Biochemist: The target is a DUF6129 family protein from Aeromonadaceae.

Target sequence: MAAISENLLVQIAAAVAKNGFDKAGRSTVQQQFPDIKLTYCLLDEMGPKEPFREYDGFSLFLVGNSDHCLSLTNILNEATGVVLAEE

Starting nanobody, numbered sequentially along the chain: QVQLVESGGGLVQAGGSLRLSCAASGSDFDFHYMGWYRQAPGKERELVAAINLFGVRNYADSVKGRFTISRDNAKNTVYLQMNSLKPEDTAVYYCNFRTGGSSDPDEERQDYWGKGTPVTVSS

A model of the two together, with the target as the first chain:
Amino acid sequence: MAAISENLLVQIAAAVAKNGFDKAGRSTVQQQFPDIKLTYCLLDEMGPKEPFREYDGFSLFLVGNSDHCLSLTNILNEATGVVLAEE
Amino acid sequence: QVQLVESGGGLVQAGGSLRLSCAASGSDFDFHYMGWYRQAPGKERELVAAINLFGVRNYADSVKGRFTISRDNAKNTVYLQMNSLKPEDTAVYYCNFRTGGSSDPDEERQDYWGKGTPVTVSS
Repeated sequence: MAAISENLLVQIAAAVAKNGFDKAGRSTVQQQFPDIKLTYCLLDEMGPKEPFREYDGFSLFLVGNSDHCLSLTNILNEATGVVLAEE
Repeated sequence: QVQLVESGGGLVQAGGSLRLSCAASGSDFDFHYMGWYRQAPGKERELVAAINLFGVRNYADSVKGRFTISRDNAKNTVYLQMNSLKPEDTAVYYCNFRTGGSSDPDEERQDYWGKGTPVTVSS
């Protein structure tokens, strides 16, 4: 499992902001980060969970792997993926 | 093609309980979001409860502690247990299932709604 560094997180967020949330944009971003699981949703789907980072037009949550189950985490070095929640 | 079928609505006295069910039909059931909304006459549709692919549950403040959402992925079904019902809960309840937004760029975002199931809570 690949851990996410702060620098990688910055790169992911910048790519998402540049490419947007339509099918073409999601595909472009996933191609830039083929080893990171990217999950897209609407922000209202994340309910009361506080995002790890907030950006203009979207929020980012971290996904880790705990006992072989995907779960949300606030610990960057445990994260293997991100959720990109569109406002 | 996906069709959503609600059941479990009806007339109930205040303080009573109902359990709503919403089942999806079709061969594909990769839903990342399942939820319940309601609309009373003259009001806008509002979120009641929803559950996402990580098991995060979101409840409207007006129903917290009284309503519980759950899902059964093997049956493509979401449930809403409604306890301690009040006349203010009177509305048509709609289920909403969403696809897309996964890491698969070929998945299209789709938003499916049921036809609604009426709930009337009498005093």

Structural biologist: Every structure and binding outcome here is a computational prediction, not a measurement.

Biochemist: Is G101→L/S103→G, in the binder's CDR3, predicted to let it engage the target more strongly?

Structural biologist: Yes, more strongly, by prediction. L101 keeps the backbone hydrogen bond to target Y40 and adds contact with target R26, whose long aliphatic stem can suit leucine. Position 103 loses its backbone bond to target L38, but binder R109 escapes the like charge of R26 and meets target L42. This becomes the template, the design that further mutations build on.

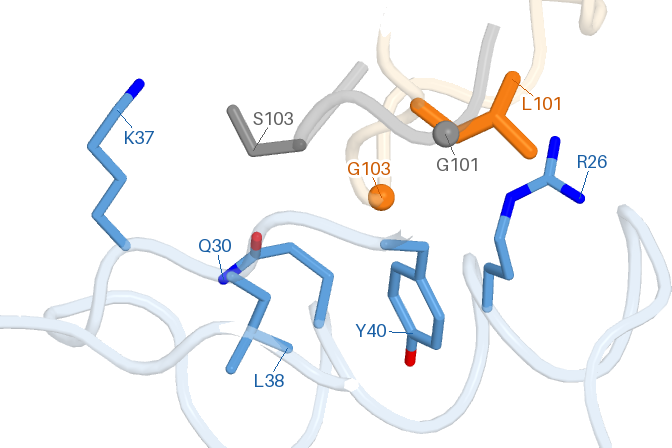
G101→L/S103→G near target R26, L38 and Y40, with old side chains gray, new ones orange and target residues blue. These views use one predicted model apiece and draw its polar contacts as dashes; the text goes by what most predictions agree on, which may be fewer bonds.

Biochemist: Is the V56→L/G103→R variant predicted to bind more weakly than the template, or more strongly?

Structural biologist: Weaker, the model suggests. In CDR2, L56 rests against target K49 as valine does, while R103 only grazes target L38. Binder E108 gains a salt bridge to target K23, so the contacts don't readily explain the decline.

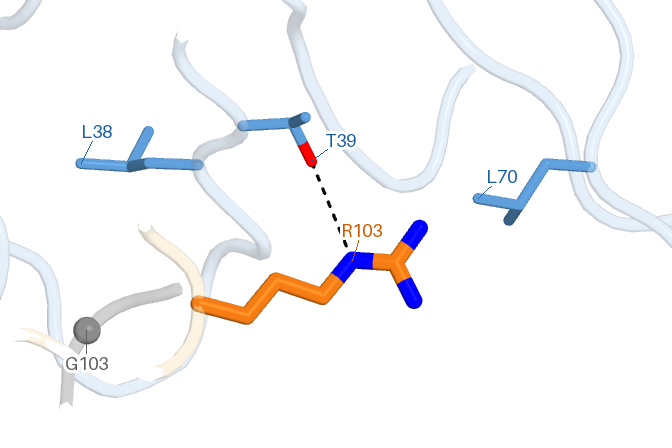
G103→R near target L38 and T39, with the old binder laid onto the new pose.

Biochemist: Is modelled binding better after H32→F/S102→T, or not?

Structural biologist: Far better, in the prediction. In CDR1, the template's histidine just brushes target T39, whereas F32 nestles against T39, C41, E45 and M46. The sulfur-bearing side chains plausibly welcome a nonpolar ring. T102 keeps a backbone hydrogen bond with target R26, and binder E108 pairs with target K23. Both mutations enter the template, with their separate contributions unknown.

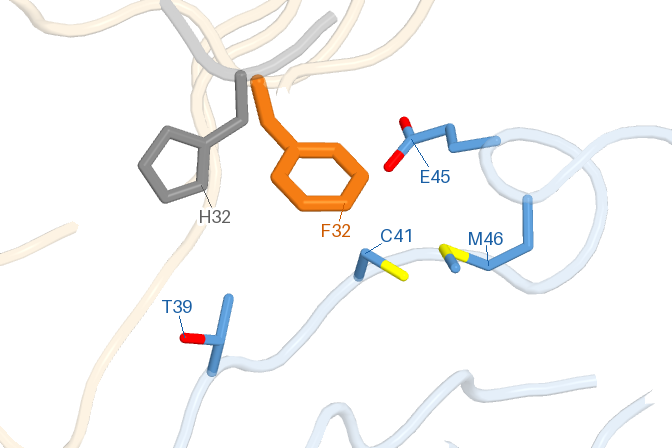
H32→F beside target T39, C41, E45 and M46.

Biochemist: If the binder carried F54→I/D104→A, would its predicted binding get stronger?

Structural biologist: No, it is expected to weaken sharply, and no reliable complex emerges. F54 in CDR2 covers target V63, S71, L72 and V83, a mostly hydrophobic patch that isoleucine may be too small to fill. D104 in CDR3 hardly contacts the target.

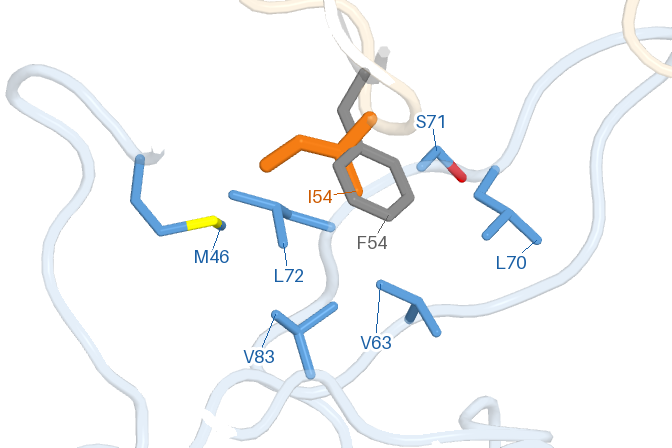
F54→I beside target V63, S71, L72 and V83.

Biochemist: Choose one label for N58→D/G103→R: beneficial, detrimental or neutral.

Structural biologist: Strongly detrimental in the prediction, with the binder's placement uncertain. N58 in CDR2 lies against target G47 and P48, which offer aspartate no countercharge. R103 is tolerated better in the earlier variant, so I suspect D58, although the templates differ.

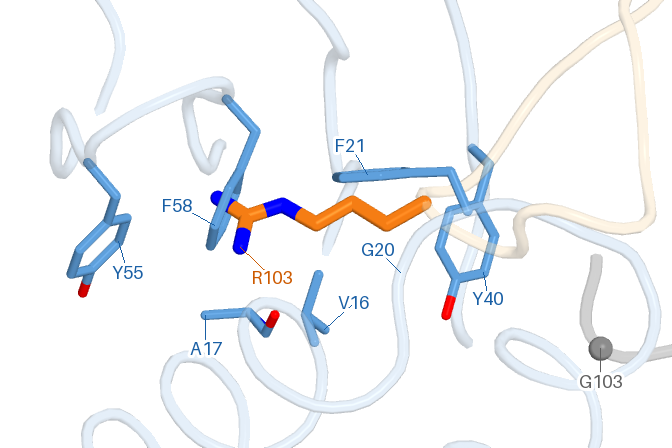
G103→R with target F21, Y40 and Y55, the variant laid onto the earlier design's pose.

Biochemist: Will F32→P/R98→K strengthen the modelled interaction?

Structural biologist: No, predicted binding is far weaker, without a dependable pose. Proline removes the ring that meets target C41 and M46. R98 in CDR3 forms salt bridges with target D44 and E45, and lysine, though positive, may not span both.

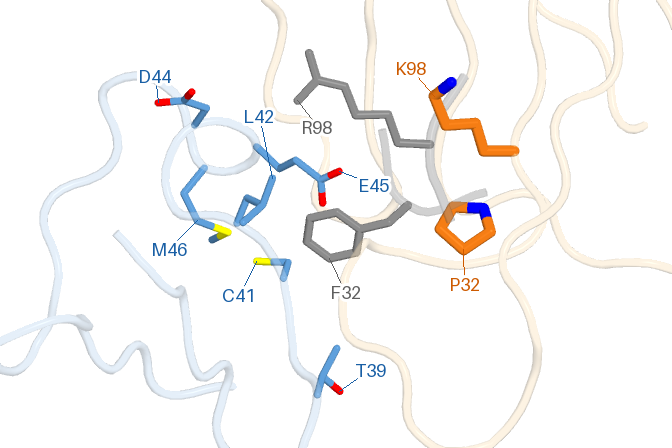
F32→P/R98→K near target C41, D44, E45 and M46.

Biochemist: Would the Y33→P/G100→D variant be expected to bind more weakly or more strongly?

Structural biologist: Much more weakly, most likely, as the model cannot settle on a complex. Y33 in CDR1 leans on target E45, and G100 in CDR3 skims target Y40. Proline could distort its loop, while aspartate adds charge near an already acidic surface.

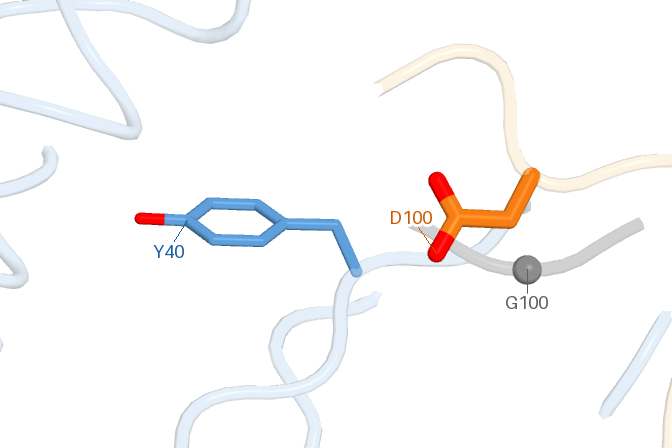
G100→D near target Y40, with the variant laid onto the earlier design's pose.

Biochemist: Is computed binding better after F54→V/L101→A?

Structural biologist: It's predicted to be far worse, and the binder shifts. V54 reaches only target M46 and L72, while A101 trades target R26 and Y40 for L42 and E45. Binder V56 and N58 let go of the target's G47–K49 loop. Shrinking two hydrophobic side chains probably loosens the fit.

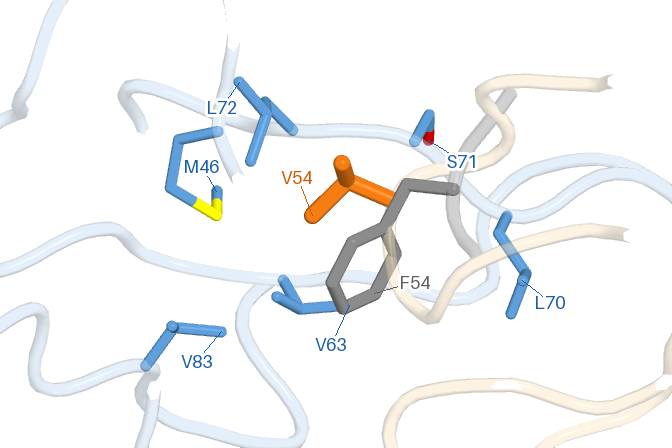
F54→V beside target M46, V63, L72 and V83.

Biochemist: With R57→I/T102→S, would predicted binding get stronger?

Structural biologist: No, it would weaken greatly, according to the model. Position 57 in CDR2 loses its faint touch on target P48. S102 retains the bond to target R26, but binder P105 and E108 lose packing against target S27 and K23. Threonine's methyl group may help shape CDR3.

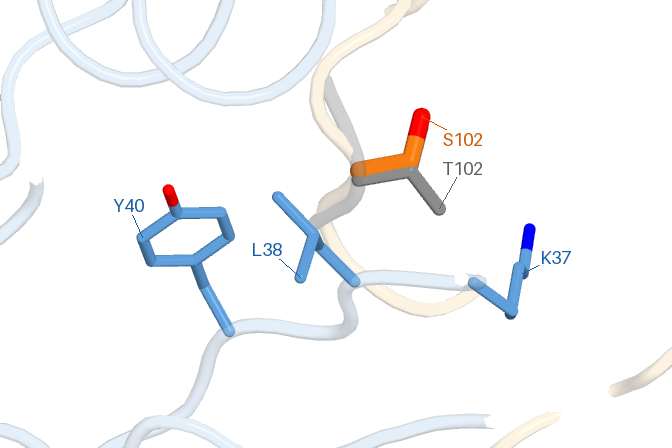
T102→S near target K37, L38 and Y40.

Biochemist: Which label fits N52→M/E108→Y?

Structural biologist: Detrimental, heavily so, with no trustworthy predicted pose. N52 in CDR2 hydrogen-bonds to the backbone of target E45, and E108 in CDR3 forms a salt bridge with target K23. Methionine and tyrosine cannot reproduce those respective interactions.

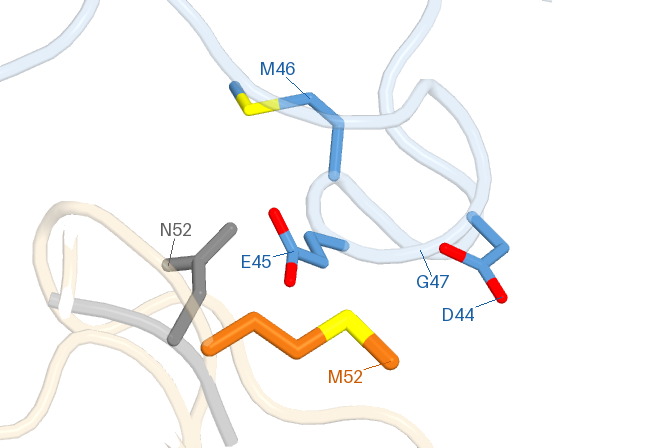
N52→M near target D44, E45, M46 and G47.

Biochemist: Is N52→T/T102→S expected to give a firmer hold?

Structural biologist: No, a far weaker one is predicted, again without a convincing complex. Threonine can hydrogen-bond, but may be too short to reach the target's E45 backbone as asparagine does. The accompanying serine could also contribute.

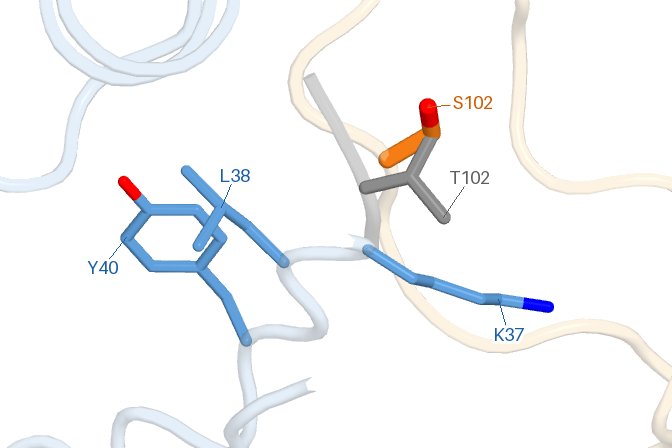
T102→S alongside target K37, L38 and Y40.

Biochemist: Would modelled binding with V56→Q/T102→L be weaker or stronger?

Structural biologist: Weaker, by computation. Q56 keeps target K49 and also reaches L72. However, L102 loses the bond with target R26 and only skirts L38 and T39, which may outweigh that gain.

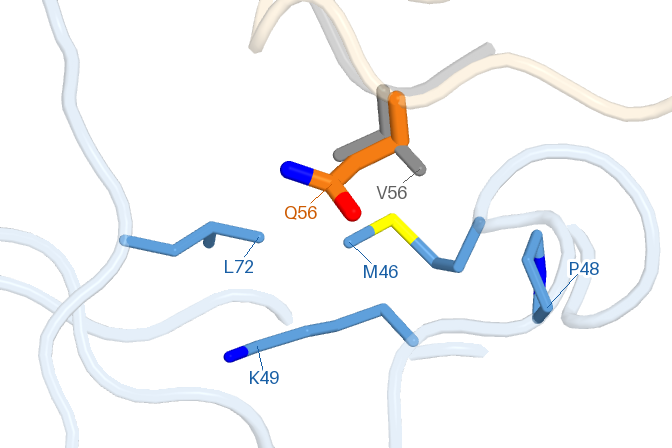
V56→Q near target K49 and L72.

Biochemist: Is predicted binding better after Y33→Q/R57→S, or not?

Structural biologist: Not better; the prediction is much worse. Q33 makes only glancing contact with target E45, perhaps for want of tyrosine's broad ring. S57 remains marginal beside target P48, and binder N58 loses its contact with that proline.

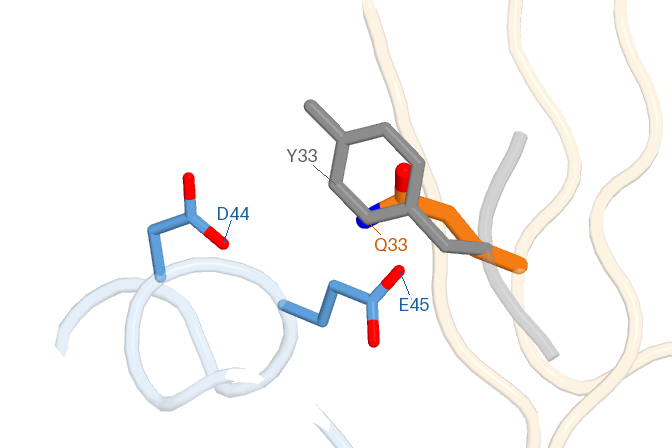
Y33→Q beside target D44 and E45.

Biochemist: If the binder carried Y33→M/G100→Y, would it be expected to bind more tightly?

Structural biologist: No, modelled binding falls steeply. M33 still meets target E45 and Y100 gains target T39, but binder R98 loses its salt bridge to D44, and N58 leaves P48. The bulky tyrosine may displace its neighbours.

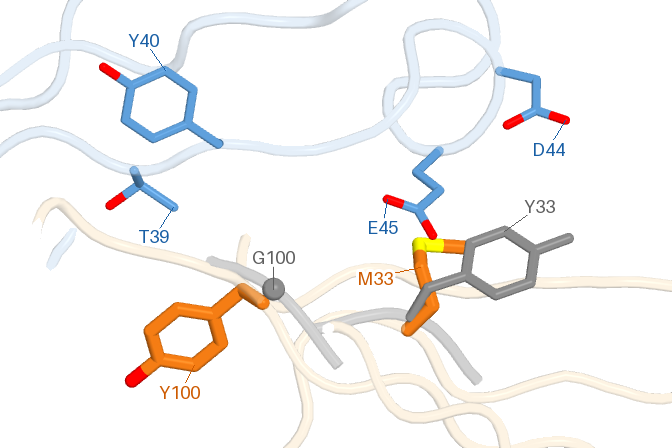
G100→Y/Y33→M near target T39, Y40, D44 and E45.

Biochemist: Is R57→Y/G103→N beneficial, detrimental or neutral?

Structural biologist: Detrimental, in the model. Y57 scarcely reaches target P48, and N103 just brushes target Q30. These contacts explain little, though glycine may allow a backbone shape that suits CDR3.

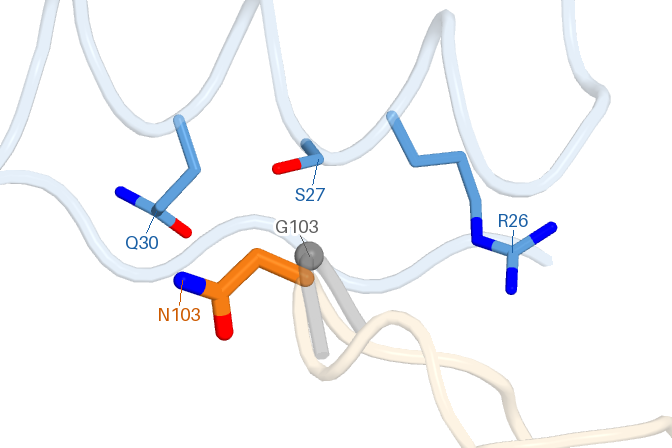
G103→N near target R26, S27 and Q30.

Biochemist: Is T102→S/G103→D expected to make the binder engage more strongly?

Structural biologist: No, less strongly, by prediction. D103 settles against target Q30 and restores the backbone bond with L38, but S102 loses its bond with R26. Recovering one interaction apparently does not pay for disturbing this stretch.

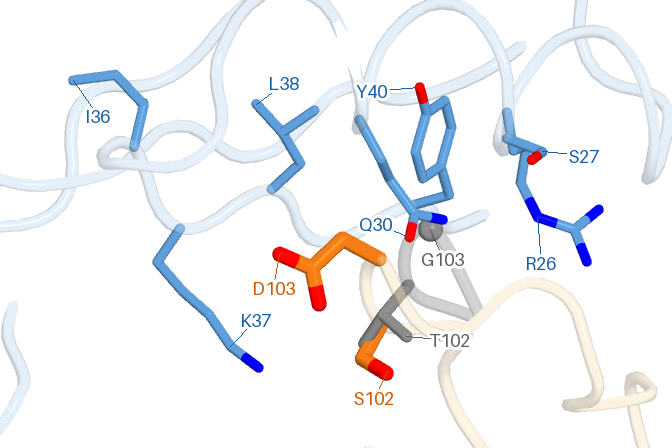
T102→S/G103→D near target R26, Q30 and L38.

Biochemist: Is the L53→V/G100→A variant predicted to bind more weakly or more strongly?

Structural biologist: More strongly, the prediction suggests. Position 53 in CDR2 has no consistent target contact either way, and A100 only grazes target T39 and Y40, so contacts don't explain the predicted gain. Alanine might restrain the loop without crowding it. Both mutations join the template.

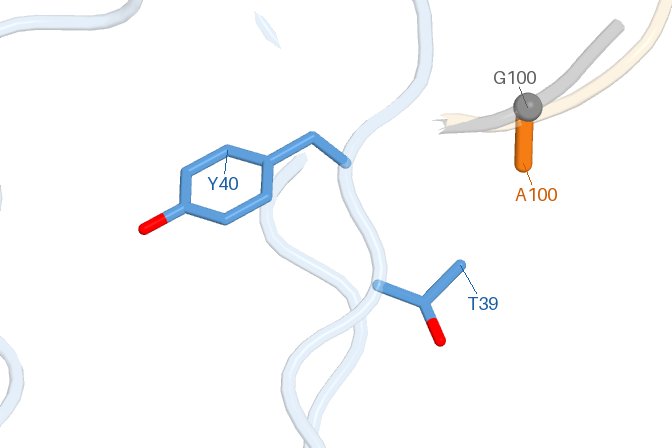
G100→A beside target T39 and Y40.

Biochemist: Is modelled binding better after F32→S/V56→D?

Structural biologist: It's far worse in the prediction. D56 forms a salt bridge with target K49, but S32 abandons target C41, E45 and M46, and binder F54 slips off V63, S71 and V83. One charge pair seems poor compensation for so much lost packing.

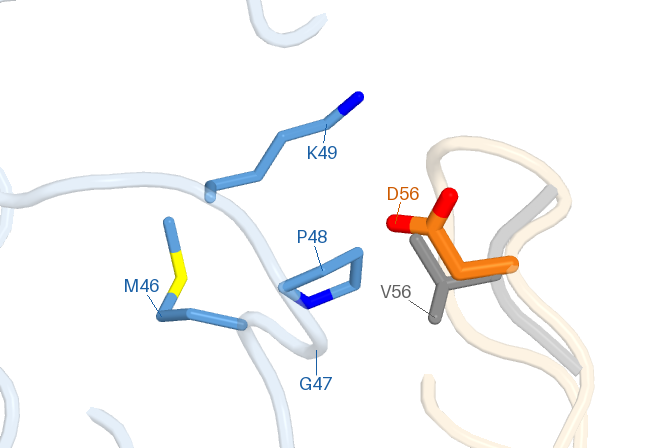
V56→D near target P48 and K49, with the old binder laid onto the new pose.

Biochemist: With V56→Y/L101→Q, would computed binding get stronger?

Structural biologist: No, it is expected to weaken markedly. Y56 adds target L72 to its K49 contact, and Q101 preserves contacts with target R26 and Y40. Yet binder N58 loses target G47 and P48, and P105 loses S27, suggesting that the new side chains unsettle both loops.

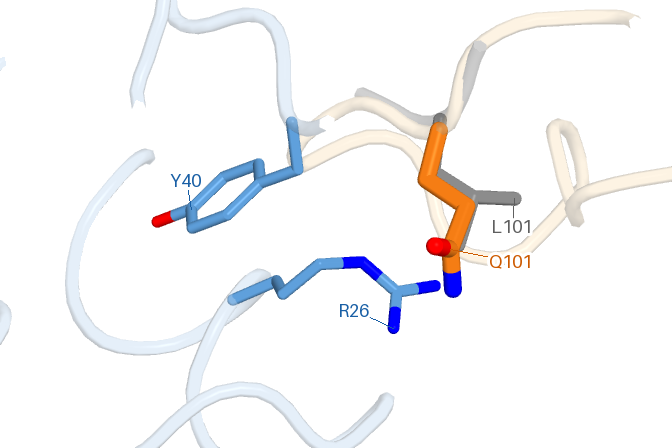
L101→Q beside target R26 and Y40.

Biochemist: Which design comes out best overall?

Structural biologist: The one carrying H32→F/L53→V/G100→A/G101→L/S102→T/S103→G. Its interface is confidently modelled, and its predicted binding is far better than the starting design's.

Final sequence: QVQLVESGGGLVQAGGSLRLSCAASGSDFDFFYMGWYRQAPGKERELVAAINVFGVRNYADSVKGRFTISRDNAKNTVYLQMNSLKPEDTAVYYCNFRTALTGDPDEERQDYWGKGTPVTVSS

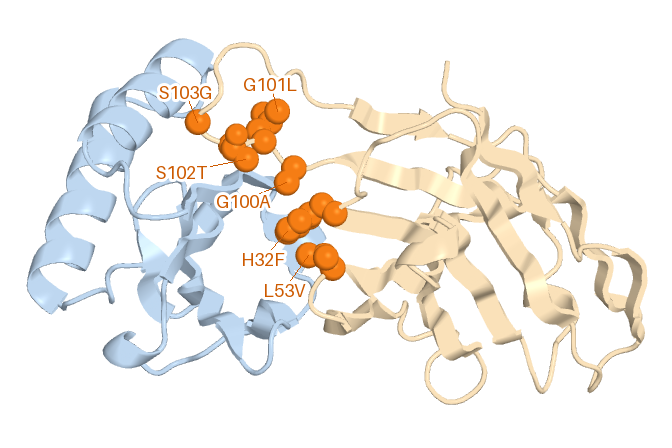
The whole final complex, with the target pale blue, the binder pale orange and side chains differing from the start as orange spheres.

Biochemist: What does this target want from a binder?

Structural biologist: Mutations come in pairs here, so individual preferences are inferences. The predictions favor aromatic rings at binder positions 32, 33 and 54: F32 against target C41 and M46, Y33 against E45, and F54 across the hydrophobic patch around V63, L72 and V83.

They also favor well-placed polar partners. Binder N52 bonds to the target's E45 backbone, R98 pairs with D44 and E45, R109 with E45, and E108 with K23. Compact, uncharged V56 and N58 fit the target's G47–K49 loop.

In CDR3, the preference is for a small residue at 100, leucine at 101 beside target R26 and Y40, threonine at 102 and glycine at 103, with P105 resting on target S27. The predictions argue against shrinking the aromatics, putting proline at 32 or 33, replacing R57 despite its slight contact, or adding bulk or charge for a new contact at the expense of existing ones.